# Side-chain changes in a minibinder against the RQC P-site tRNA stabilizing factor

The target was the RQC P-site tRNA stabilizing factor from Bacillota.

Target sequence: MRLDKYLKVTRIIKRRTVAKEFTDNGRASINGRVAKSSSDVSIGDVIELHFGEKTMKVKVLNIKETTKKNESEDMYEEI

Starting binder sequence: SRRQQQRVIRRTRRALRRQARSPKQKAALRKFERMTRKHPVMTRDHVLELMEAMIAAFDSKEILGLMFELLSLAEQ

Structure prediction before any mutation:
Amino acid sequence: MRLDKYLKVTRIIKRRTVAKEFTDNGRASINGRVAKSSSDVSIGDVIELHFGEKTMKVKVLNIKETTKKNESEDMYEEI
Amino acid sequence: SRRQQQRVIRRTRRALRRQARSPKQKAALRKFERMTRKHPVMTRDHVLELMEAMIAAFDSKEILGLMFELLSLAEQ
């Protein structure tokens, strides 16, 4: 799944336009490598998200095509 | 915190006022000012709505970076 779509379906950044700008600005890394909005996300990946001074780090637990809020929280673990 | 969010809001307003020239950019600035006045503590949904307007109106890494700081603070 594309990183921008993953951020949307998990509701971490639920507007795909914003998720694209976030990742293409170099603010996201997958497994220590800077990622693009088109980068592929796999189960077990560690995603770092740089919101200016704050960093959010998540482990990918599942990948689903859902946009339901109650299903999105089970797709990752914040670490 | 509310204090951290307000500091970033002030920085964002200054940057918007410096950079807003076109009617679309000025409309985005007015939307920012209305939203921040109506909601002294903004939710993530409020910030995301503003970010869509900012992305549509501005090509500015400074404004986008400030909005991502706001997004990180919005539910705290």

Every structure and effect described here was predicted, and none was measured.

## Step 1: Glu69Lys

Glu69, on the binder's fourth helix, only grazed target Phe51 and Gly52 before it was changed to lysine. The binder carrying Glu69Lys was predicted to underperform the starting design. It could not be placed reliably on the target, so its contacts were unknown. Added positive charge may have suited this lysine- and arginine-rich site poorly.

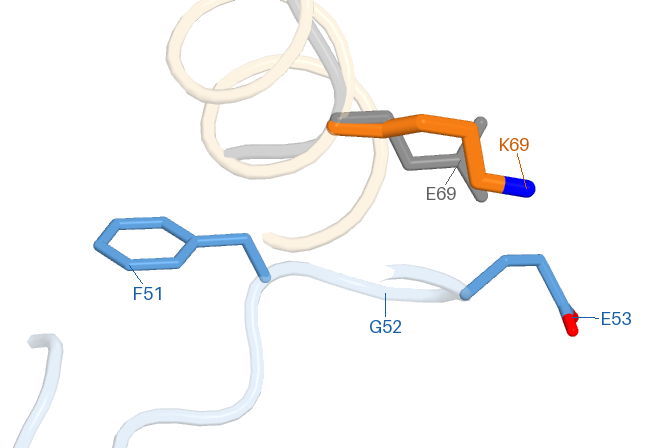
Glu69Lys laid onto the earlier pose, with the old side chain in gray, the new one in orange, and target Phe51, Gly52 and Glu53 in blue. Each close-up shows one of several predicted models, with close polar atoms joined by dashes; a bond that most other predictions lack is treated as absent in the text.

## Step 2: Leu71Phe

Binder Leu71, which rested against target Phe51 from helix 4, became phenylalanine. This variant was modelled as a worse binder than the starting design. Its position on the target was uncertain, but the rigid ring may have been too bulky for the space that leucine filled.

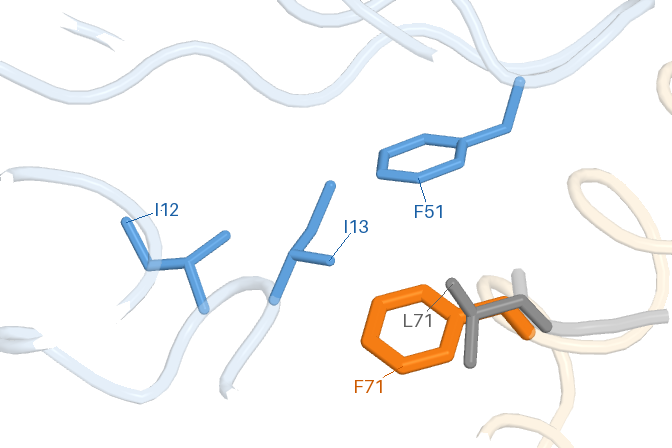
Leu71Phe with target Ile12, Ile13 and Phe51.

## Step 3: Asp45Trp

On binder helix 3, tryptophan replaced Asp45, which formed a salt bridge with target Lys14. What Asp45Trp did was reduce predicted binding. No dependable complex emerged, though losing the charge pair was a likely cause.

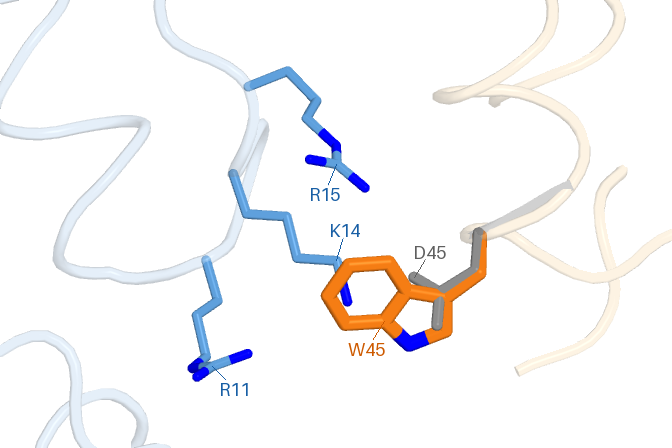
Asp45Trp laid onto the earlier pose, with target Arg11, Lys14 and Arg15.

## Step 4: Phe68Met

Phe68, on binder helix 4, lay against target Val18, Phe22 and Arg27 and was changed to methionine. For this variant, the computed affinity declined. The new contacts could not be assigned, but a thin, flexible chain probably covered that patch less well than a broad ring.

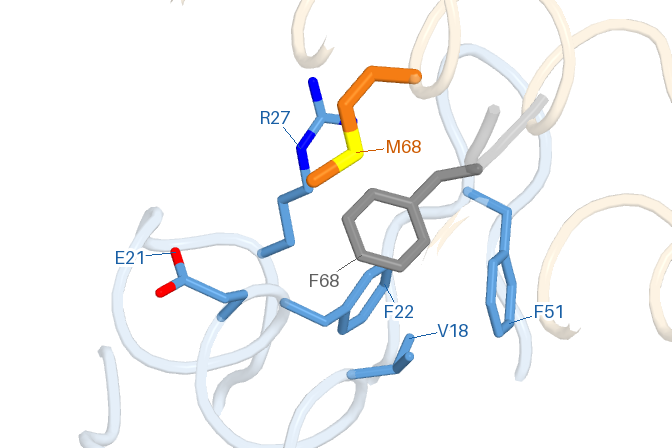
Phe68Met with target Val18, Glu21, Phe22, Arg27 and Phe51.

## Step 5: Glu52Arg

Binder Glu52, on helix 3, lay along target Arg15 and formed a salt bridge with it. With arginine in its place, the binder was predicted to fall short of the starting design. The model settled on no clear arrangement, plausibly because two positive charges now faced each other.

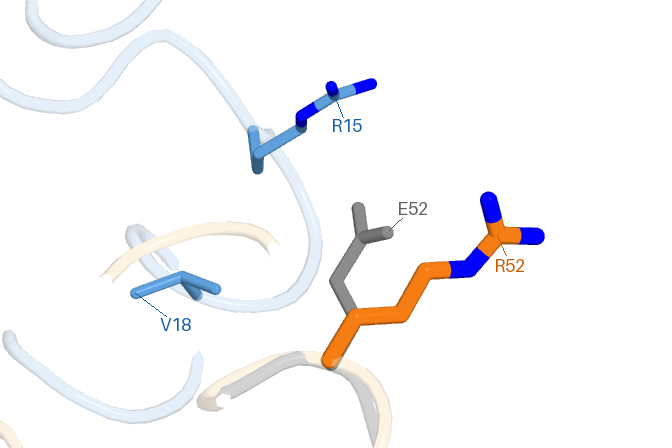
Glu52Arg laid onto the earlier pose, with target Arg15 and Val18.

## Step 6: Asp45Arg

Binder Asp45, the partner of target Lys14, was next changed to arginine. The variant was expected to be a poorer binder than the starting design, and its placement was unresolved. Both tryptophan and arginine removed the negative charge, which suggested that the acid itself mattered.

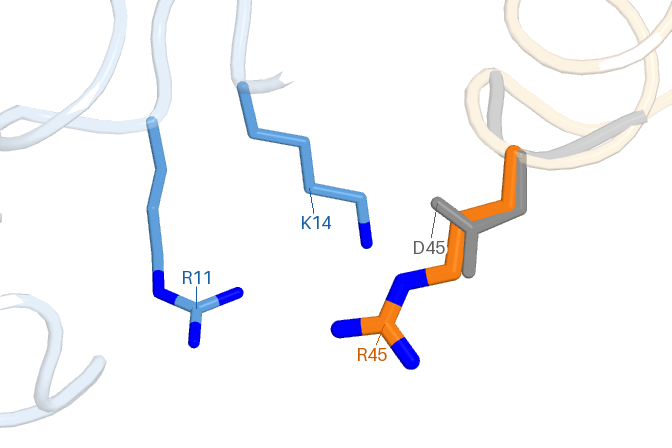
Asp45Arg laid onto the earlier pose, with target Arg11 and Lys14.

## Step 7: Glu52Ala

Binder Glu52, paired with target Arg15, was trimmed to alanine. The effect was to lower predicted binding, so the starting design remained the best design so far. There was no trustworthy structure to inspect. Since alanine brings no repulsion, losing the glutamate's hold on Arg15 seemed costly in itself.

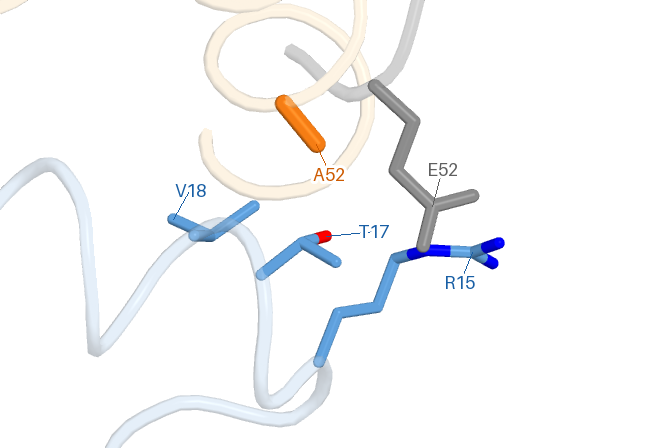
Glu52Ala with target Arg15, Thr17 and Val18.

## Step 8: Ser72Gly

Ser72, on binder helix 4, touched target Phe51 and Lys54 and was changed to glycine. For this variant, the predicted affinity improved greatly, and the change was carried forward.

Gly72 made a hydrogen bond through its backbone to target Lys54. Binder Phe68 gained contact with target Glu21, and binder Leu71 with target Ile13, while binder Leu48 lost contact with target Lys14. Glycine usually destabilizes a helix, but here removing the side chain may have let helix 4 settle closer to the target.

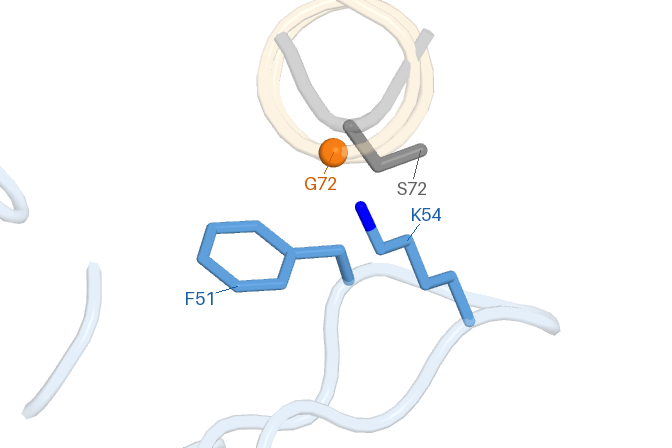
Ser72Gly with target Phe51 and Lys54.

## Step 9: Glu52Arg alongside Gly72

With Gly72 in place, binder Glu52 still formed its salt bridge with target Arg15, and arginine was tried again. The resulting binder was predicted to underperform the best design so far by a wide margin. It had no reliable bound position. The gain on helix 4 apparently could not offset a reversed charge on helix 3.

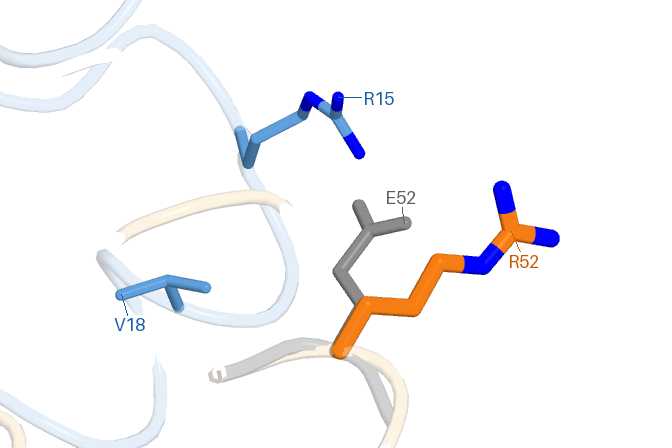
Glu52Arg laid onto the pose of the Gly72 design, with target Arg15 and Val18.

## Step 10: Leu48Glu

Leu48, on binder helix 3, sat against target Arg15 and Val18 and was replaced by glutamate. The variant was modelled as a far better binder than the best design so far, and Glu48 was kept along with Gly72.

The glutamate touched target Ile13, Lys14, Arg15 and Val18, and formed hydrogen bonds to the backbone of Lys14 and Arg15. Elsewhere, the backbones of binder Glu69 and target Phe51 became hydrogen bonded, while binder Ile55 lost contact with target Val18. A carboxylate can accept hydrogen bonds from a loop's exposed NH groups, which leucine cannot do. That ability, in positively charged surroundings, probably explained the gain.

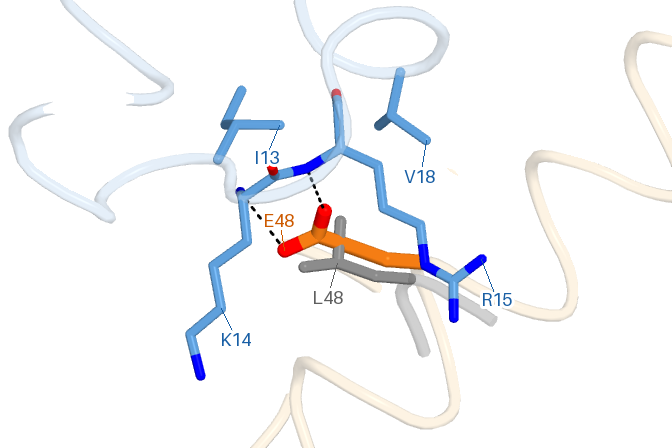
Leu48Glu with target Ile13, Lys14, Arg15 and Val18.

## Step 11: Arg44Gln

Binder Arg44, on helix 3, made a hydrogen bond to the backbone of target Ile12 and was changed to glutamine. What Arg44Gln did was boost predicted binding, and it joined Glu48 and Gly72 in the best design so far.

Gln44 kept the bond to Ile12, added one to the backbone of target Arg11, and leaned on target Lys14. Its amide can both donate and accept hydrogen bonds, and it may have fitted this basic loop better than a long, positive side chain.

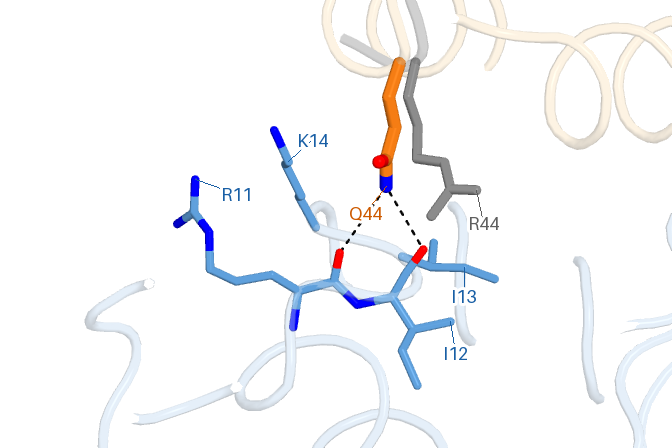
Arg44Gln with target Arg11, Ile12, Ile13 and Lys14.

## Step 12: Ser60Asn

Ser60, in a binder loop with no lasting target contact, became asparagine. The computed affinity held roughly steady, and the change was not kept. Asn60 did not engage the target either, which probably explained the lack of effect.

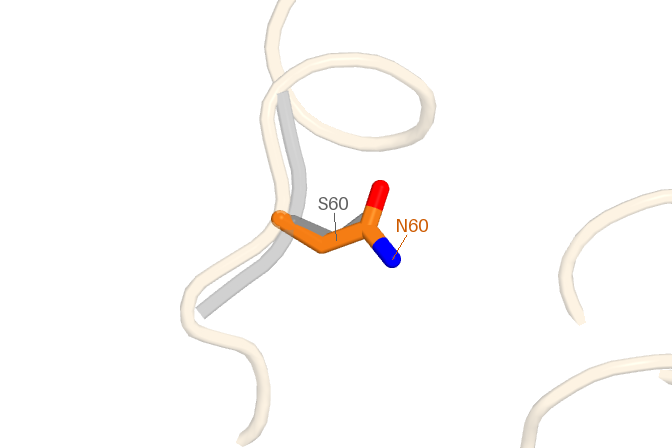
Ser60Asn, with no target residue near enough to draw.

## Step 13: Leu64Lys

Leu64, on binder helix 4, rested on target Glu21 and was changed to lysine. The binder carrying Leu64Lys was predicted to roughly match the best design so far, so leucine stayed.

Lys64 kept the contact with Glu21 and added a salt bridge to it, while binder Glu52 came against target Thr17. The new charge pair may have only repaid the cost of shedding water and restraining a flexible lysine.

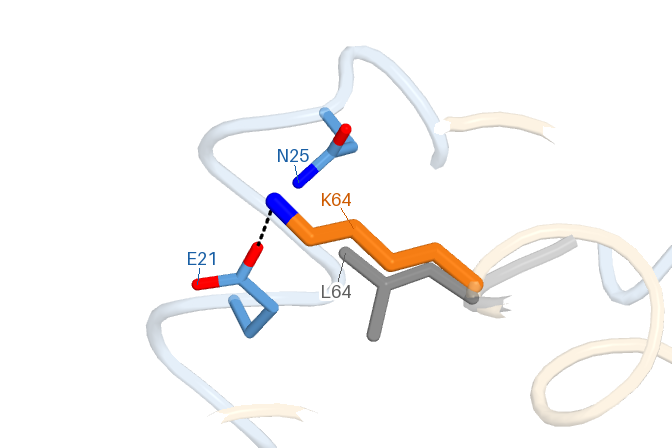
Leu64Lys with target Glu21 and Asn25.

## Step 14: Gln44Glu

Binder Gln44, which bonded to the backbone of target Arg11 and Ile12 and touched Lys14, became glutamate. The variant was modelled as a worse binder than the best design so far, and Gln44 was retained.

Glu44 lost those hydrogen bonds and only brushed Lys14. The backbone bond between binder Glu69 and target Phe51 also disappeared, as did the contact of binder Leu71 with target Ile13. Arginine and glutamine can donate hydrogen bonds to backbone carbonyls, whereas glutamate cannot, so this position appeared to need a donor.

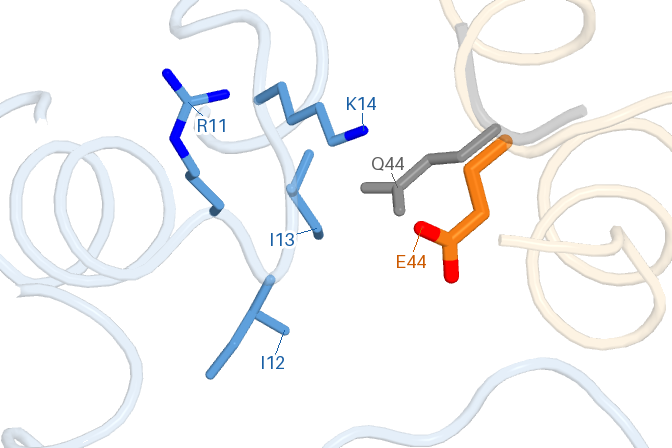
Gln44Glu with target Arg11, Ile12, Ile13 and Lys14.

## Step 15: Arg10Lys

On binder helix 1, Arg10 had no persistent contact with the target and was changed to lysine. This left predicted binding essentially as it was, and the change was set aside. Lys10 preserved the charge and also stayed out of the interface, so there was probably little to disturb.

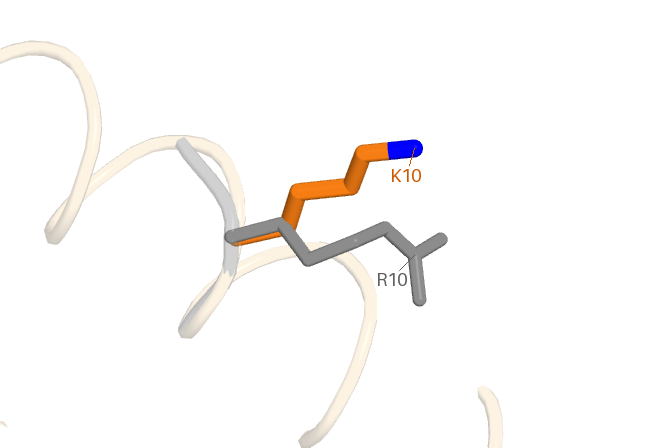
Arg10Lys, with no target residue close enough to appear.

## Step 16: Glu49Asp

Binder Glu49, on helix 3, skimmed target Arg15 and was shortened to aspartate. For this variant, the predicted affinity stayed about level, and Glu49 remained. Asp49 did lie against Arg15 and form a salt bridge, so the contacts alone did not explain the result. Perhaps Arg15, already engaged by binder Glu48 and Glu52, had little to gain from another acid.

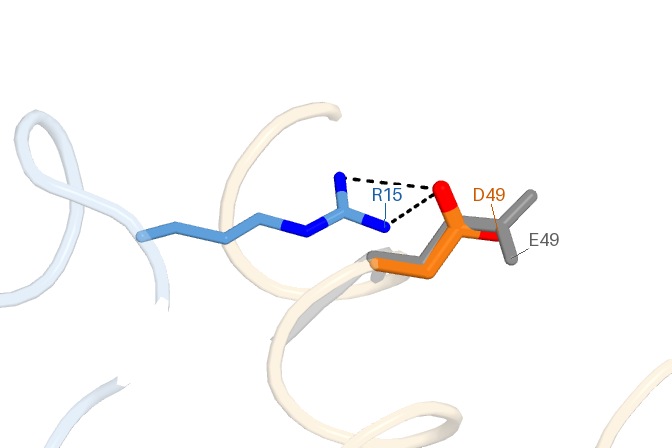
Glu49Asp with target Arg15.

## Step 17: Glu52Tyr

Binder Glu52, still paired with target Arg15, was changed to tyrosine. The binder carrying Glu52Tyr was predicted to fall far below the best design so far, and the change was dropped.

Tyr52 found no stable partner, and the binder shifted on the target. Binder Gln44 lost its bond to the backbone of target Arg11, and binder Leu64 and Phe68 came away from target Glu21. Together with the arginine and alanine results, this suggested that the Glu52 salt bridge helped hold the wider interface in position.

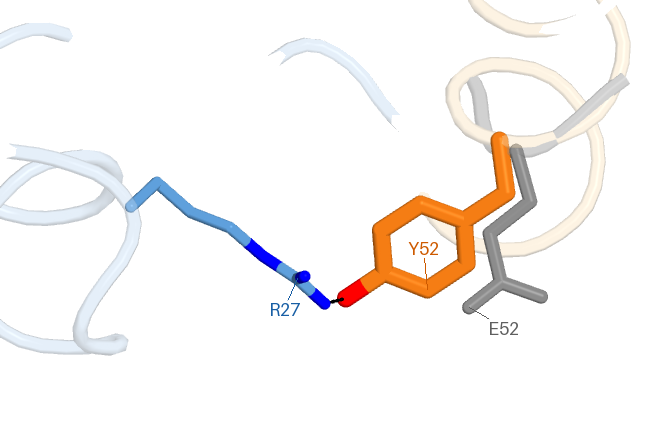
Glu52Tyr with target Arg27, the earlier binder laid onto the variant's pose.

## The design with Arg44Gln, Leu48Glu and Ser72Gly

The best design overall was the variant from step 11. It was predicted to bind far better than the starting design, and its interface was modelled with confidence.

Final binder sequence: SRRQQQRVIRRTRRALRRQARSPKQKAALRKFERMTRKHPVMTQDHVEELMEAMIAAFDSKEILGLMFELLGLAEQ

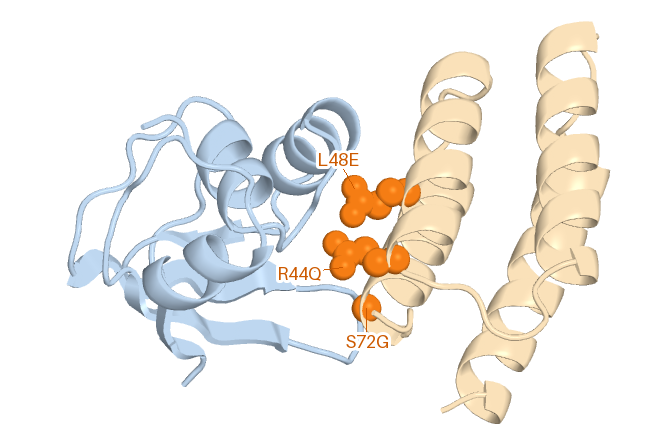
The whole final complex, with the target in pale blue, the binder in pale orange, and the Arg44Gln, Leu48Glu and Ser72Gly changes as orange spheres.

## What this target wants from a binder

On binder helix 3, the predictions favored polar side chains matched to the target loop from Arg11 to Arg15. Position 44 did best with glutamine, a neutral hydrogen bond donor, and position 48 with a glutamate that reached the loop's backbone. Acids were preferred at 45 and 52, opposite target Lys14 and Arg15 respectively. Binder Met51 and Ile55 added packing against target Thr17, Val18 and Glu21, but neither was varied.

On helix 4, the predictions favored a close fit. That meant an aromatic ring at 68 against target Glu21, Phe22, Asn25 and Arg27, leucine at 71 against target Ile13 and Phe51, and glycine at 72 with its backbone bonded to target Lys54. Binder Glu69 supplied a backbone bond to target Phe51, and position 64 accepted either leucine or lysine.

The predictions argued against removing the acids at 45 or 52, and against glutamate at 44, methionine at 68, lysine at 69 or phenylalanine at 71. Extra salt bridges from positions 49 and 64 brought no clear computed benefit, and neither did conservative changes away from the interface. Every change that improved predicted binding added hydrogen bonds involving the backbone of the target or the binder.